The target was the protein component of ribonuclease P from a Planctomycetota bacterium: MPTATSTTAESEPHGYGLPGSARVRRNREFSRIYSRGTRASGPLLTVVALRRRDAGHRVGLSVAKIHGAAVRRNKIKRLLREAFRLERPTLPGQFDLVLIPKQRPGKFALAALRAELRSLVERVAHGGGRPRRPRRKSE

The starting binder was a nanobody: QVQLQESGGGLVQAGGSLRLSCKASGITLSTYETTWYRQAPGKERELVALIFPAGSTFTVDSVKGRFTISRDNVQNTVYLEMNNLKPEDTAVYYCNAYSFDSDREYWGQGTQVTVSS

The site combined a target helix bearing Asn27, Phe30 and Tyr34, strands bearing Arg39 and Ile100, and an arginine-rich tail. The nanobody met it with all three CDR loops and part of its framework. Residues are numbered sequentially along each chain, without an antibody scheme. All structures and outcomes here were computed predictions, and none was confirmed by experiment.

## Trial 1: A54S+Y98K

Binder Ala54 in CDR2 grazed target Ala64, Ile66 and Gln103, while binder Tyr98 in CDR3 rested against target Arg132. The variant ranked lower than the start. It docked differently, with Ser54 brushing target Glu122 and His126, and Lys98 near target Arg123. Added positive charge probably suited this basic surface poorly.

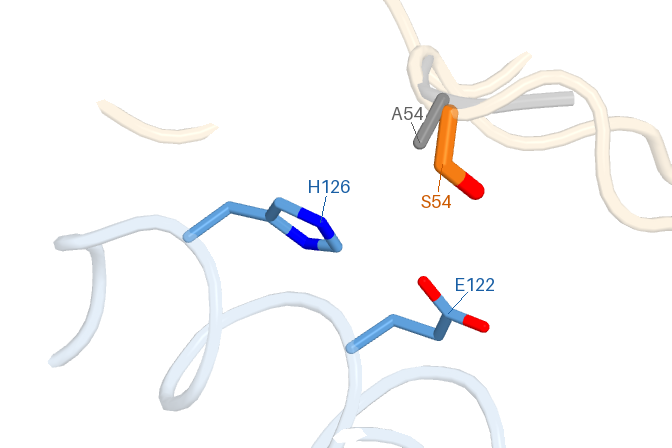
A54S with the old binder laid onto the new pose, showing the old side chain in gray, the new one in orange, and target Glu122 and His126 in blue. Only one of the repeated predictions is pictured each time, with dashes for its possible hydrogen bonds; the description keeps to bonds found in a majority of the models.

## Trial 2: T35S+F52Y

Binder Thr35 in CDR1 hydrogen-bonded to target Arg132, and binder Phe52 in CDR2 lay against target Tyr34 and Ile100. Predicted affinity decreased sharply from the start, and no reliable pose emerged. Tyrosine's hydroxyl may have been awkward in a hydrophobic contact, or threonine's methyl may have been missed.

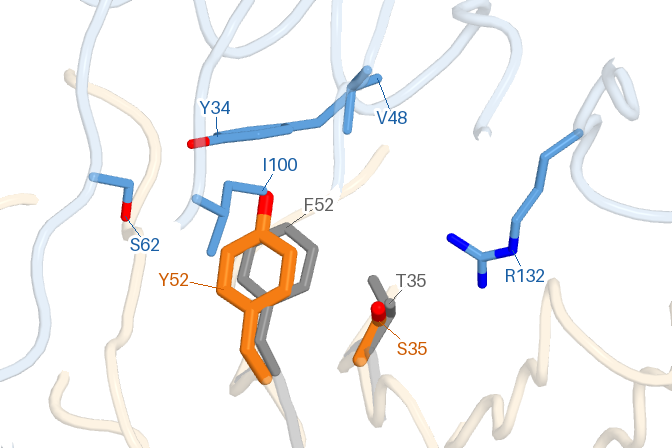
T35S+F52Y laid onto the earlier pose, with target Tyr34, Ile100 and Arg132.

## Trial 3: F52L+F58Y

Binder Phe52 and Phe58 both touched target Tyr34, and Phe58 also covered Asn27, Phe30 and Ser31 on the target helix. Replacing both rings ranked far lower than the start. The binder could not be placed with confidence, so the contacts offered no explanation.

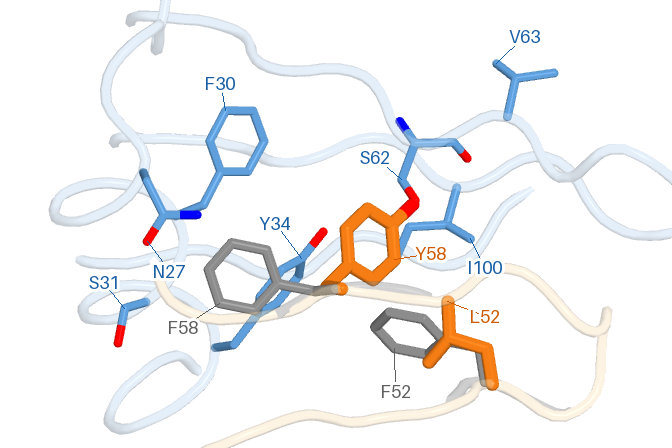
F52L+F58Y laid onto the earlier pose, with target Asn27, Phe30, Tyr34 and Ile100.

## Trial 4: F52M+E105I

These changes removed binder Phe52, beside target Tyr34 and Ile100, and the CDR3 glutamate that formed a salt bridge with target Arg135. A large decrease in predicted affinity followed, leaving the start as the best design so far. The pose was uncertain, but losing an acid near the basic tail was a plausible cost.

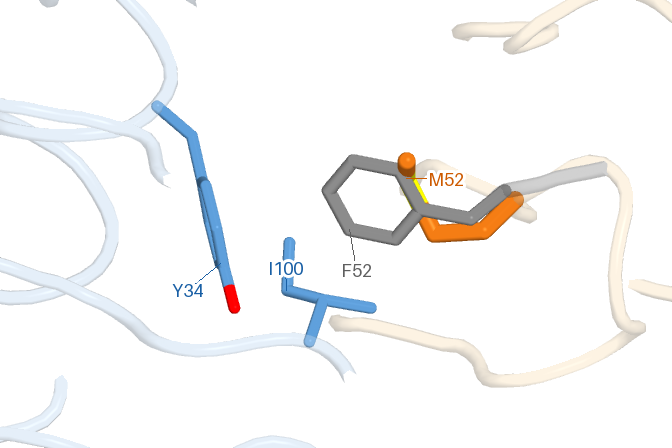
F52M laid onto the earlier pose, with target Tyr34 and Ile100.

## Trial 5: F52L+S102T+D103E

Binder Phe52, against target Tyr34 and Ile100, changed along with two CDR3 residues: Ser102, which had no steady partner, and Asp103, which touched target Arg130. This variant ranked higher and became the best design so far.

Leu52 kept target Ile100 but let go of Tyr34, and neither Thr102 nor Glu103 made a lasting contact. Elsewhere, binder Tyr98 gained packing against target Arg39 and binder Asp101 formed a salt bridge with target Lys102, while binder Phe100 lost a backbone hydrogen bond to target Arg130. CDR3 may have settled better against the strands, though no single change could be credited. Leucine's acceptance here also cast suspicion on F58Y in trial 3.

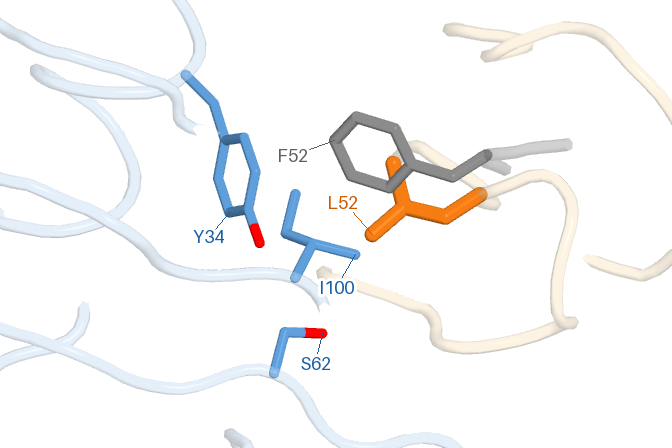
F52L with target Tyr34, Ser62 and Ile100.

## Trial 6: E33D+L52F+F100L

Binder Glu33 in CDR1 formed salt bridges with target Arg39 and Arg132. Binder Leu52 touched target Ile100, and binder Phe100 covered target Arg39, Ser41 and Thr46. Relative to trial 5, predicted affinity decreased greatly, with no dependable pose. A shorter acid might have fallen short of the arginines, and leucine offered less flat surface than the ring at 100.

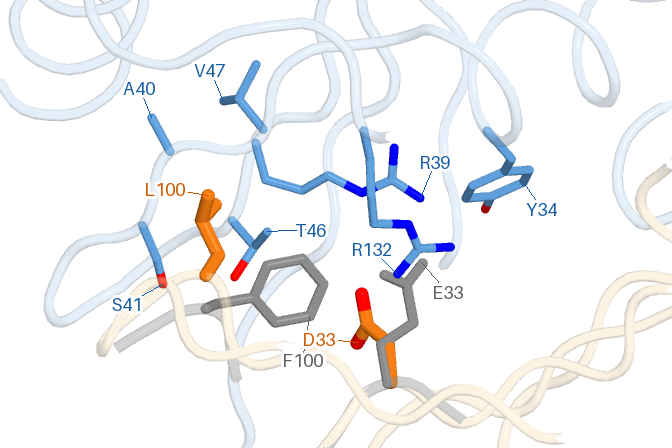
E33D+F100L laid onto the earlier pose, with target Arg39, Ser41, Thr46 and Arg132.

## Trial 7: L52K+Y98M

Binder Leu52 sat against target Ile100, and binder Tyr98 against target Arg39 and Arg132. The variant ranked far lower than trial 5, and its placement was unresolved. Lysine probably brought charge into a hydrophobic contact, while methionine gave up an aromatic face suited to arginine.

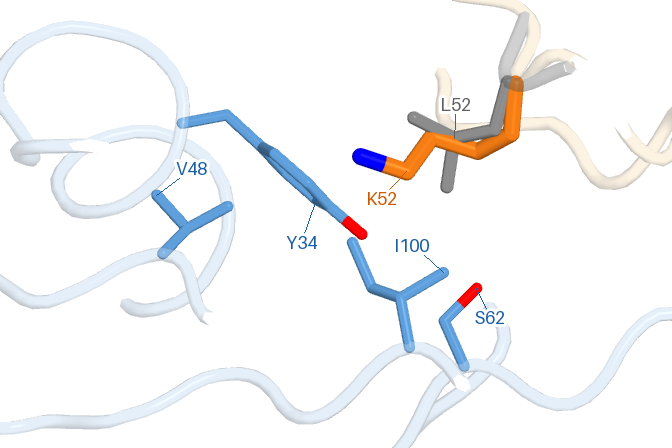
L52K laid onto the earlier pose, with target Tyr34, Val48, Ser62 and Ile100.

## Trial 8: L52I+F100Y

Binder Leu52 met target Ile100, while binder Phe100 lay over target Arg39, Ser41 and Thr46. Predicted affinity increased, and both changes were carried into the new best design so far.

Ile52 still touched target Ile100, Tyr100 retained target Arg39 and Thr46, and binder Trp107 picked up packing against target Arg135. Isoleucine's branching may have fitted more snugly, or tyrosine's hydroxyl may have suited its polar surroundings. The trial did not separate the two.

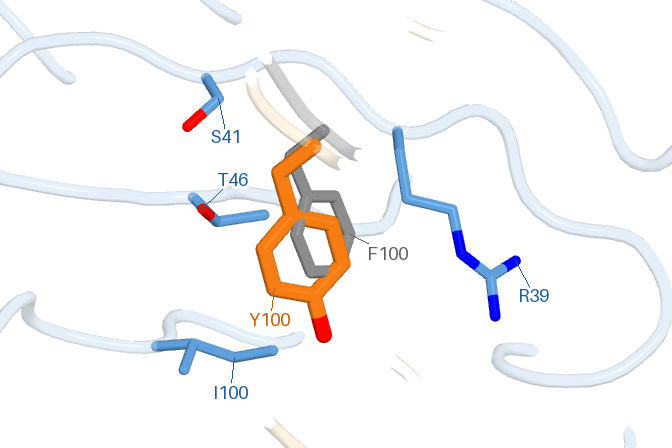
F100Y with target Arg39, Ser41, Thr46 and Ile100.

## Trial 9: Y98F+D101P

Binder Tyr98 leaned on target Arg39, and binder Asp101 paired with target Lys102. The result ranked far lower than trial 8. In a shifted pose, Phe98 still met target Arg39, but Pro101 had no steady partner and binder Trp107 left target Arg135. Losing the salt bridge and constraining CDR3 with proline could both have contributed.

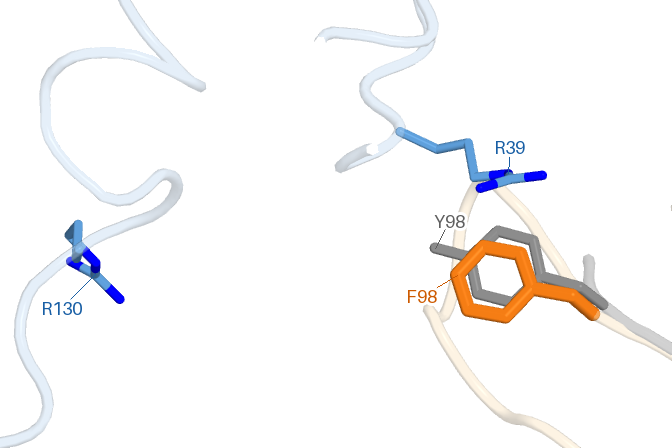
Y98F with target Arg39 and Arg130.

## Trial 10: Y98F+E103D

Binder Tyr98, beside target Arg39, now changed together with binder Glu103, which only skimmed target Gly129 and Arg130. Predicted affinity decreased steeply.

The pose moved, and Asp103 gained salt bridges to target Lys102 and Arg130 and a hydrogen bond to target Ser41. Phe98 touched target Arg39 and Arg130, and binder Ile52 and Tyr100 also gained contacts. However, binder Leu47 and Ser56 lost their packing against target Tyr34 and Ala64 respectively, and binder Thr59 lost its bond to target Asn27. The gains around CDR3 may have come at the expense of the framework and CDR2.

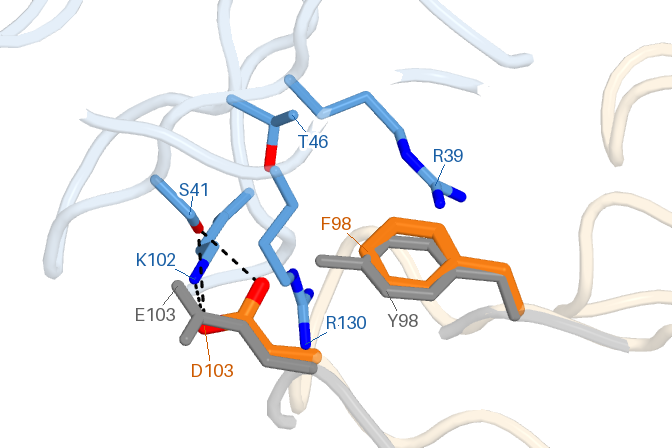
Y98F+E103D with the old binder laid onto the new pose, beside target Arg39, Ser41, Lys102 and Arg130.

## Trial 11: S56T+Y98W

Binder Ser56 in CDR2 touched target Ala64 and hydrogen-bonded to its backbone, while binder Tyr98 contacted target Arg39. Enlarging both ranked far lower than trial 8. Thr56 kept the packing but lost the hydrogen bond, and Trp98 reached target Arg39 and Arg130. The missing bond or the extra bulk may have outweighed the wider contact.

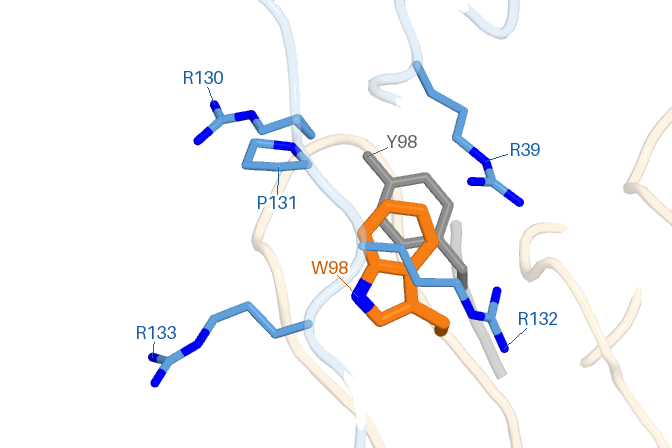
Y98W with target Arg39, Arg130 and Arg132.

## Trial 12: I52P+T59G+Y100K

In CDR2, Ile52 touched target Ile100 and the backbone of Thr59 bonded to target Asn27. Binder Tyr100 covered target Arg39 and Thr46. Predicted affinity decreased greatly, and no trustworthy pose remained. Proline and glycine could have distorted CDR2, while lysine risked repulsion from target Arg39.

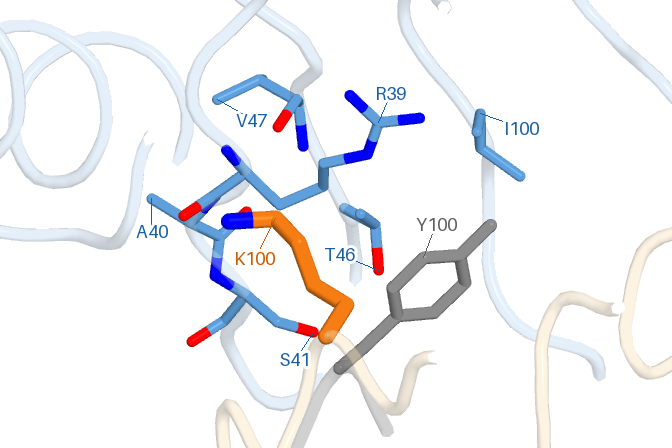
Y100K laid onto the earlier pose, with target Arg39, Ser41 and Thr46.

## Trial 13: A54S+T57K+D101S

Binder Ala54 lightly touched target Ala64 and Ile66, binder Thr57 had no steady contact, and binder Asp101 paired with target Lys102. This combination ranked far lower than the best design so far. Its pose was unclear, though removing a bridging acid while adding lysine likely worsened the charge match.

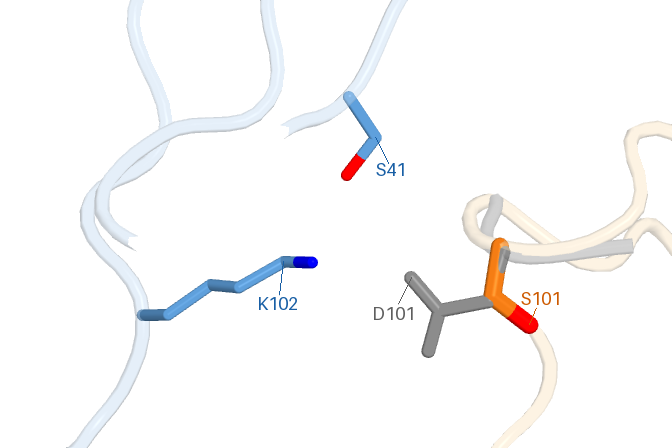
D101S laid onto the earlier pose, with target Ser41 and Lys102.

## Trial 14: S56N+Y100R

Binder Ser56 bonded to the backbone of target Ala64, and binder Tyr100 rested on target Arg39 and Thr46. There was a large decrease in predicted affinity. The binder shifted, with Asn56 bonding to target Arg39 and touching target Ile100, and Arg100 meeting target Phe30. Binder Leu47, Tyr98 and Asp101 lost their earlier partners. Repulsion between the new arginine and target Arg39 may have driven the move.

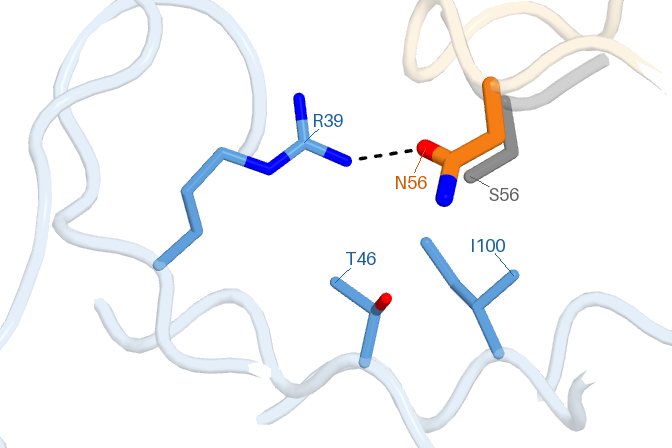
S56N with the old binder laid onto the new pose, beside target Arg39, Thr46 and Ile100.

## Trial 15: E33R+Y98R

Binder Glu33 and Tyr98 both held target Arg39, one by a salt bridge and the other by packing. The double arginine variant ranked far lower than trial 8 and had no convincing pose. Surrounding a positive residue with more positive charge probably turned attraction into repulsion.

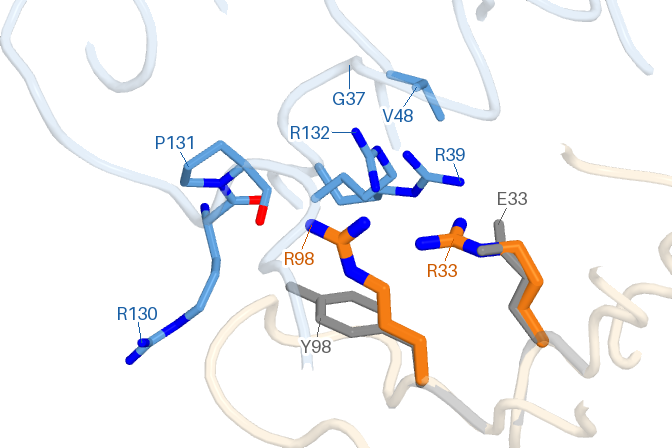
E33R+Y98R laid onto the earlier pose, with target Arg39, Arg130 and Arg132.

## Trial 16: Y98K+E103D

Binder Tyr98 lay against target Arg39, with binder Glu103 at the fringe of target Gly129 and Arg130. Predicted affinity decreased sharply, and the docking was uncertain. As in trial 1, lysine at 98 may have been unwelcome among the target's arginines, although E103D could also have contributed.

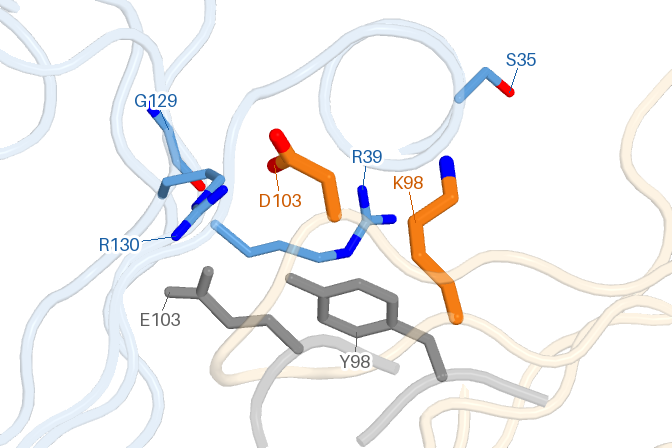
Y98K+E103D with target Ser35, Arg39, Gly129 and Arg130.

## Trial 17: T59L+E103Y

Binder Thr59 bonded through its backbone to target Asn27, while binder Glu103 made only glancing contact with the target's tail. Against trial 8, the pair ranked far lower. Yet Leu59 kept the backbone bond, and Tyr103 added packing and a backbone hydrogen bond with target Arg130. These contacts did not explain the result.

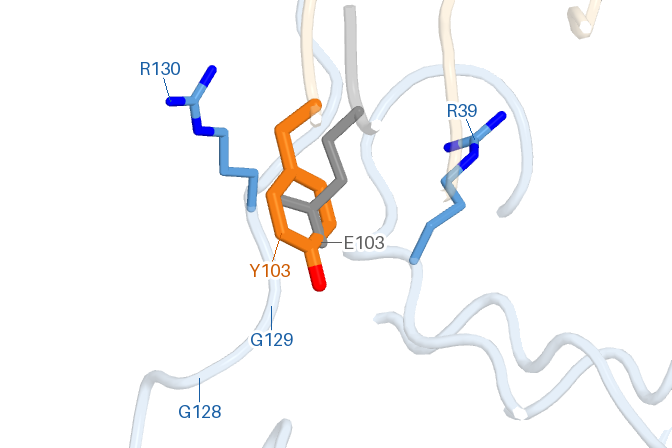
E103Y with target Arg39, Gly129 and Arg130.

## Trial 18: L50M+F58Y+Y98R

Binder Leu50 touched target Tyr34, binder Phe58 spanned the target helix, and binder Tyr98 met target Arg39. Predicted affinity decreased by a wide margin, with no reliable placement. The two CDR2 changes may have disturbed packing along the helix, while arginine at 98 risked a charge clash.

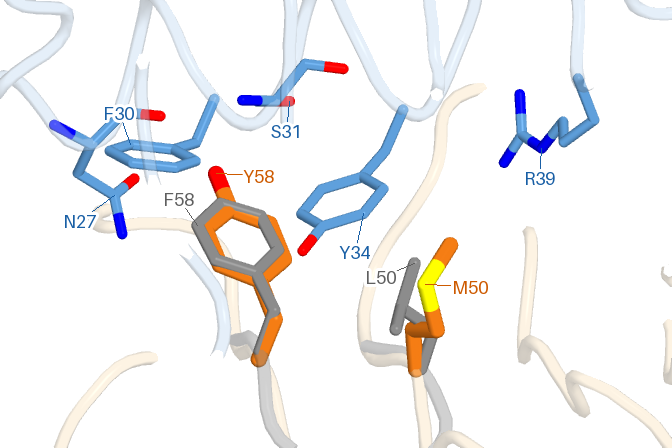
L50M+F58Y laid onto the earlier pose, with target Asn27, Phe30, Ser31 and Tyr34.

## What the predictions favored

The best design overall came from trial 8. It carried F52I+F100Y+S102T+D103E and ranked far higher than the start.

Its sequence was: QVQLQESGGGLVQAGGSLRLSCKASGITLSTYETTWYRQAPGKERELVALIIPAGSTFTVDSVKGRFTISRDNVQNTVYLEMNNLKPEDTAVYYCNAYSYDTEREYWGQGTQVTVSS

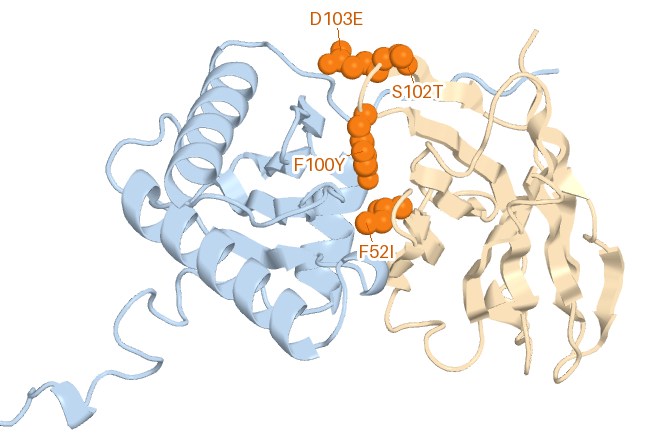
The final complex, with the target in pale blue, the binder in pale orange and the side chains changed from the start as orange spheres.

The predictions favored a hydrophobic face against the target helix and the nearby strand: binder Leu47 and Leu50 at target Tyr34, binder Phe58 along the helix, and a branched aliphatic side chain at binder position 52 against target Ile100. Hydrogen bonds flanked this patch, from binder Ser56 to the backbone of target Ala64, and from binder Asp61 and the Thr59 backbone to target Asn27.

For the basic part of the site, they favored acids and aromatic rings. Binder Glu33, Tyr98 and Tyr100 surrounded target Arg39, binder Asp101 paired with target Lys102, and binder Trp107 lay against target Arg135.

Because every trial combined changes, preferences at single positions remained inferences. Still, the predictions argued against lysine or arginine at binder positions 33, 52, 98 and 100, against replacing binder Ser56, Phe58, Tyr98 or Asp101, and against trading established contacts for new ones on the target's tail.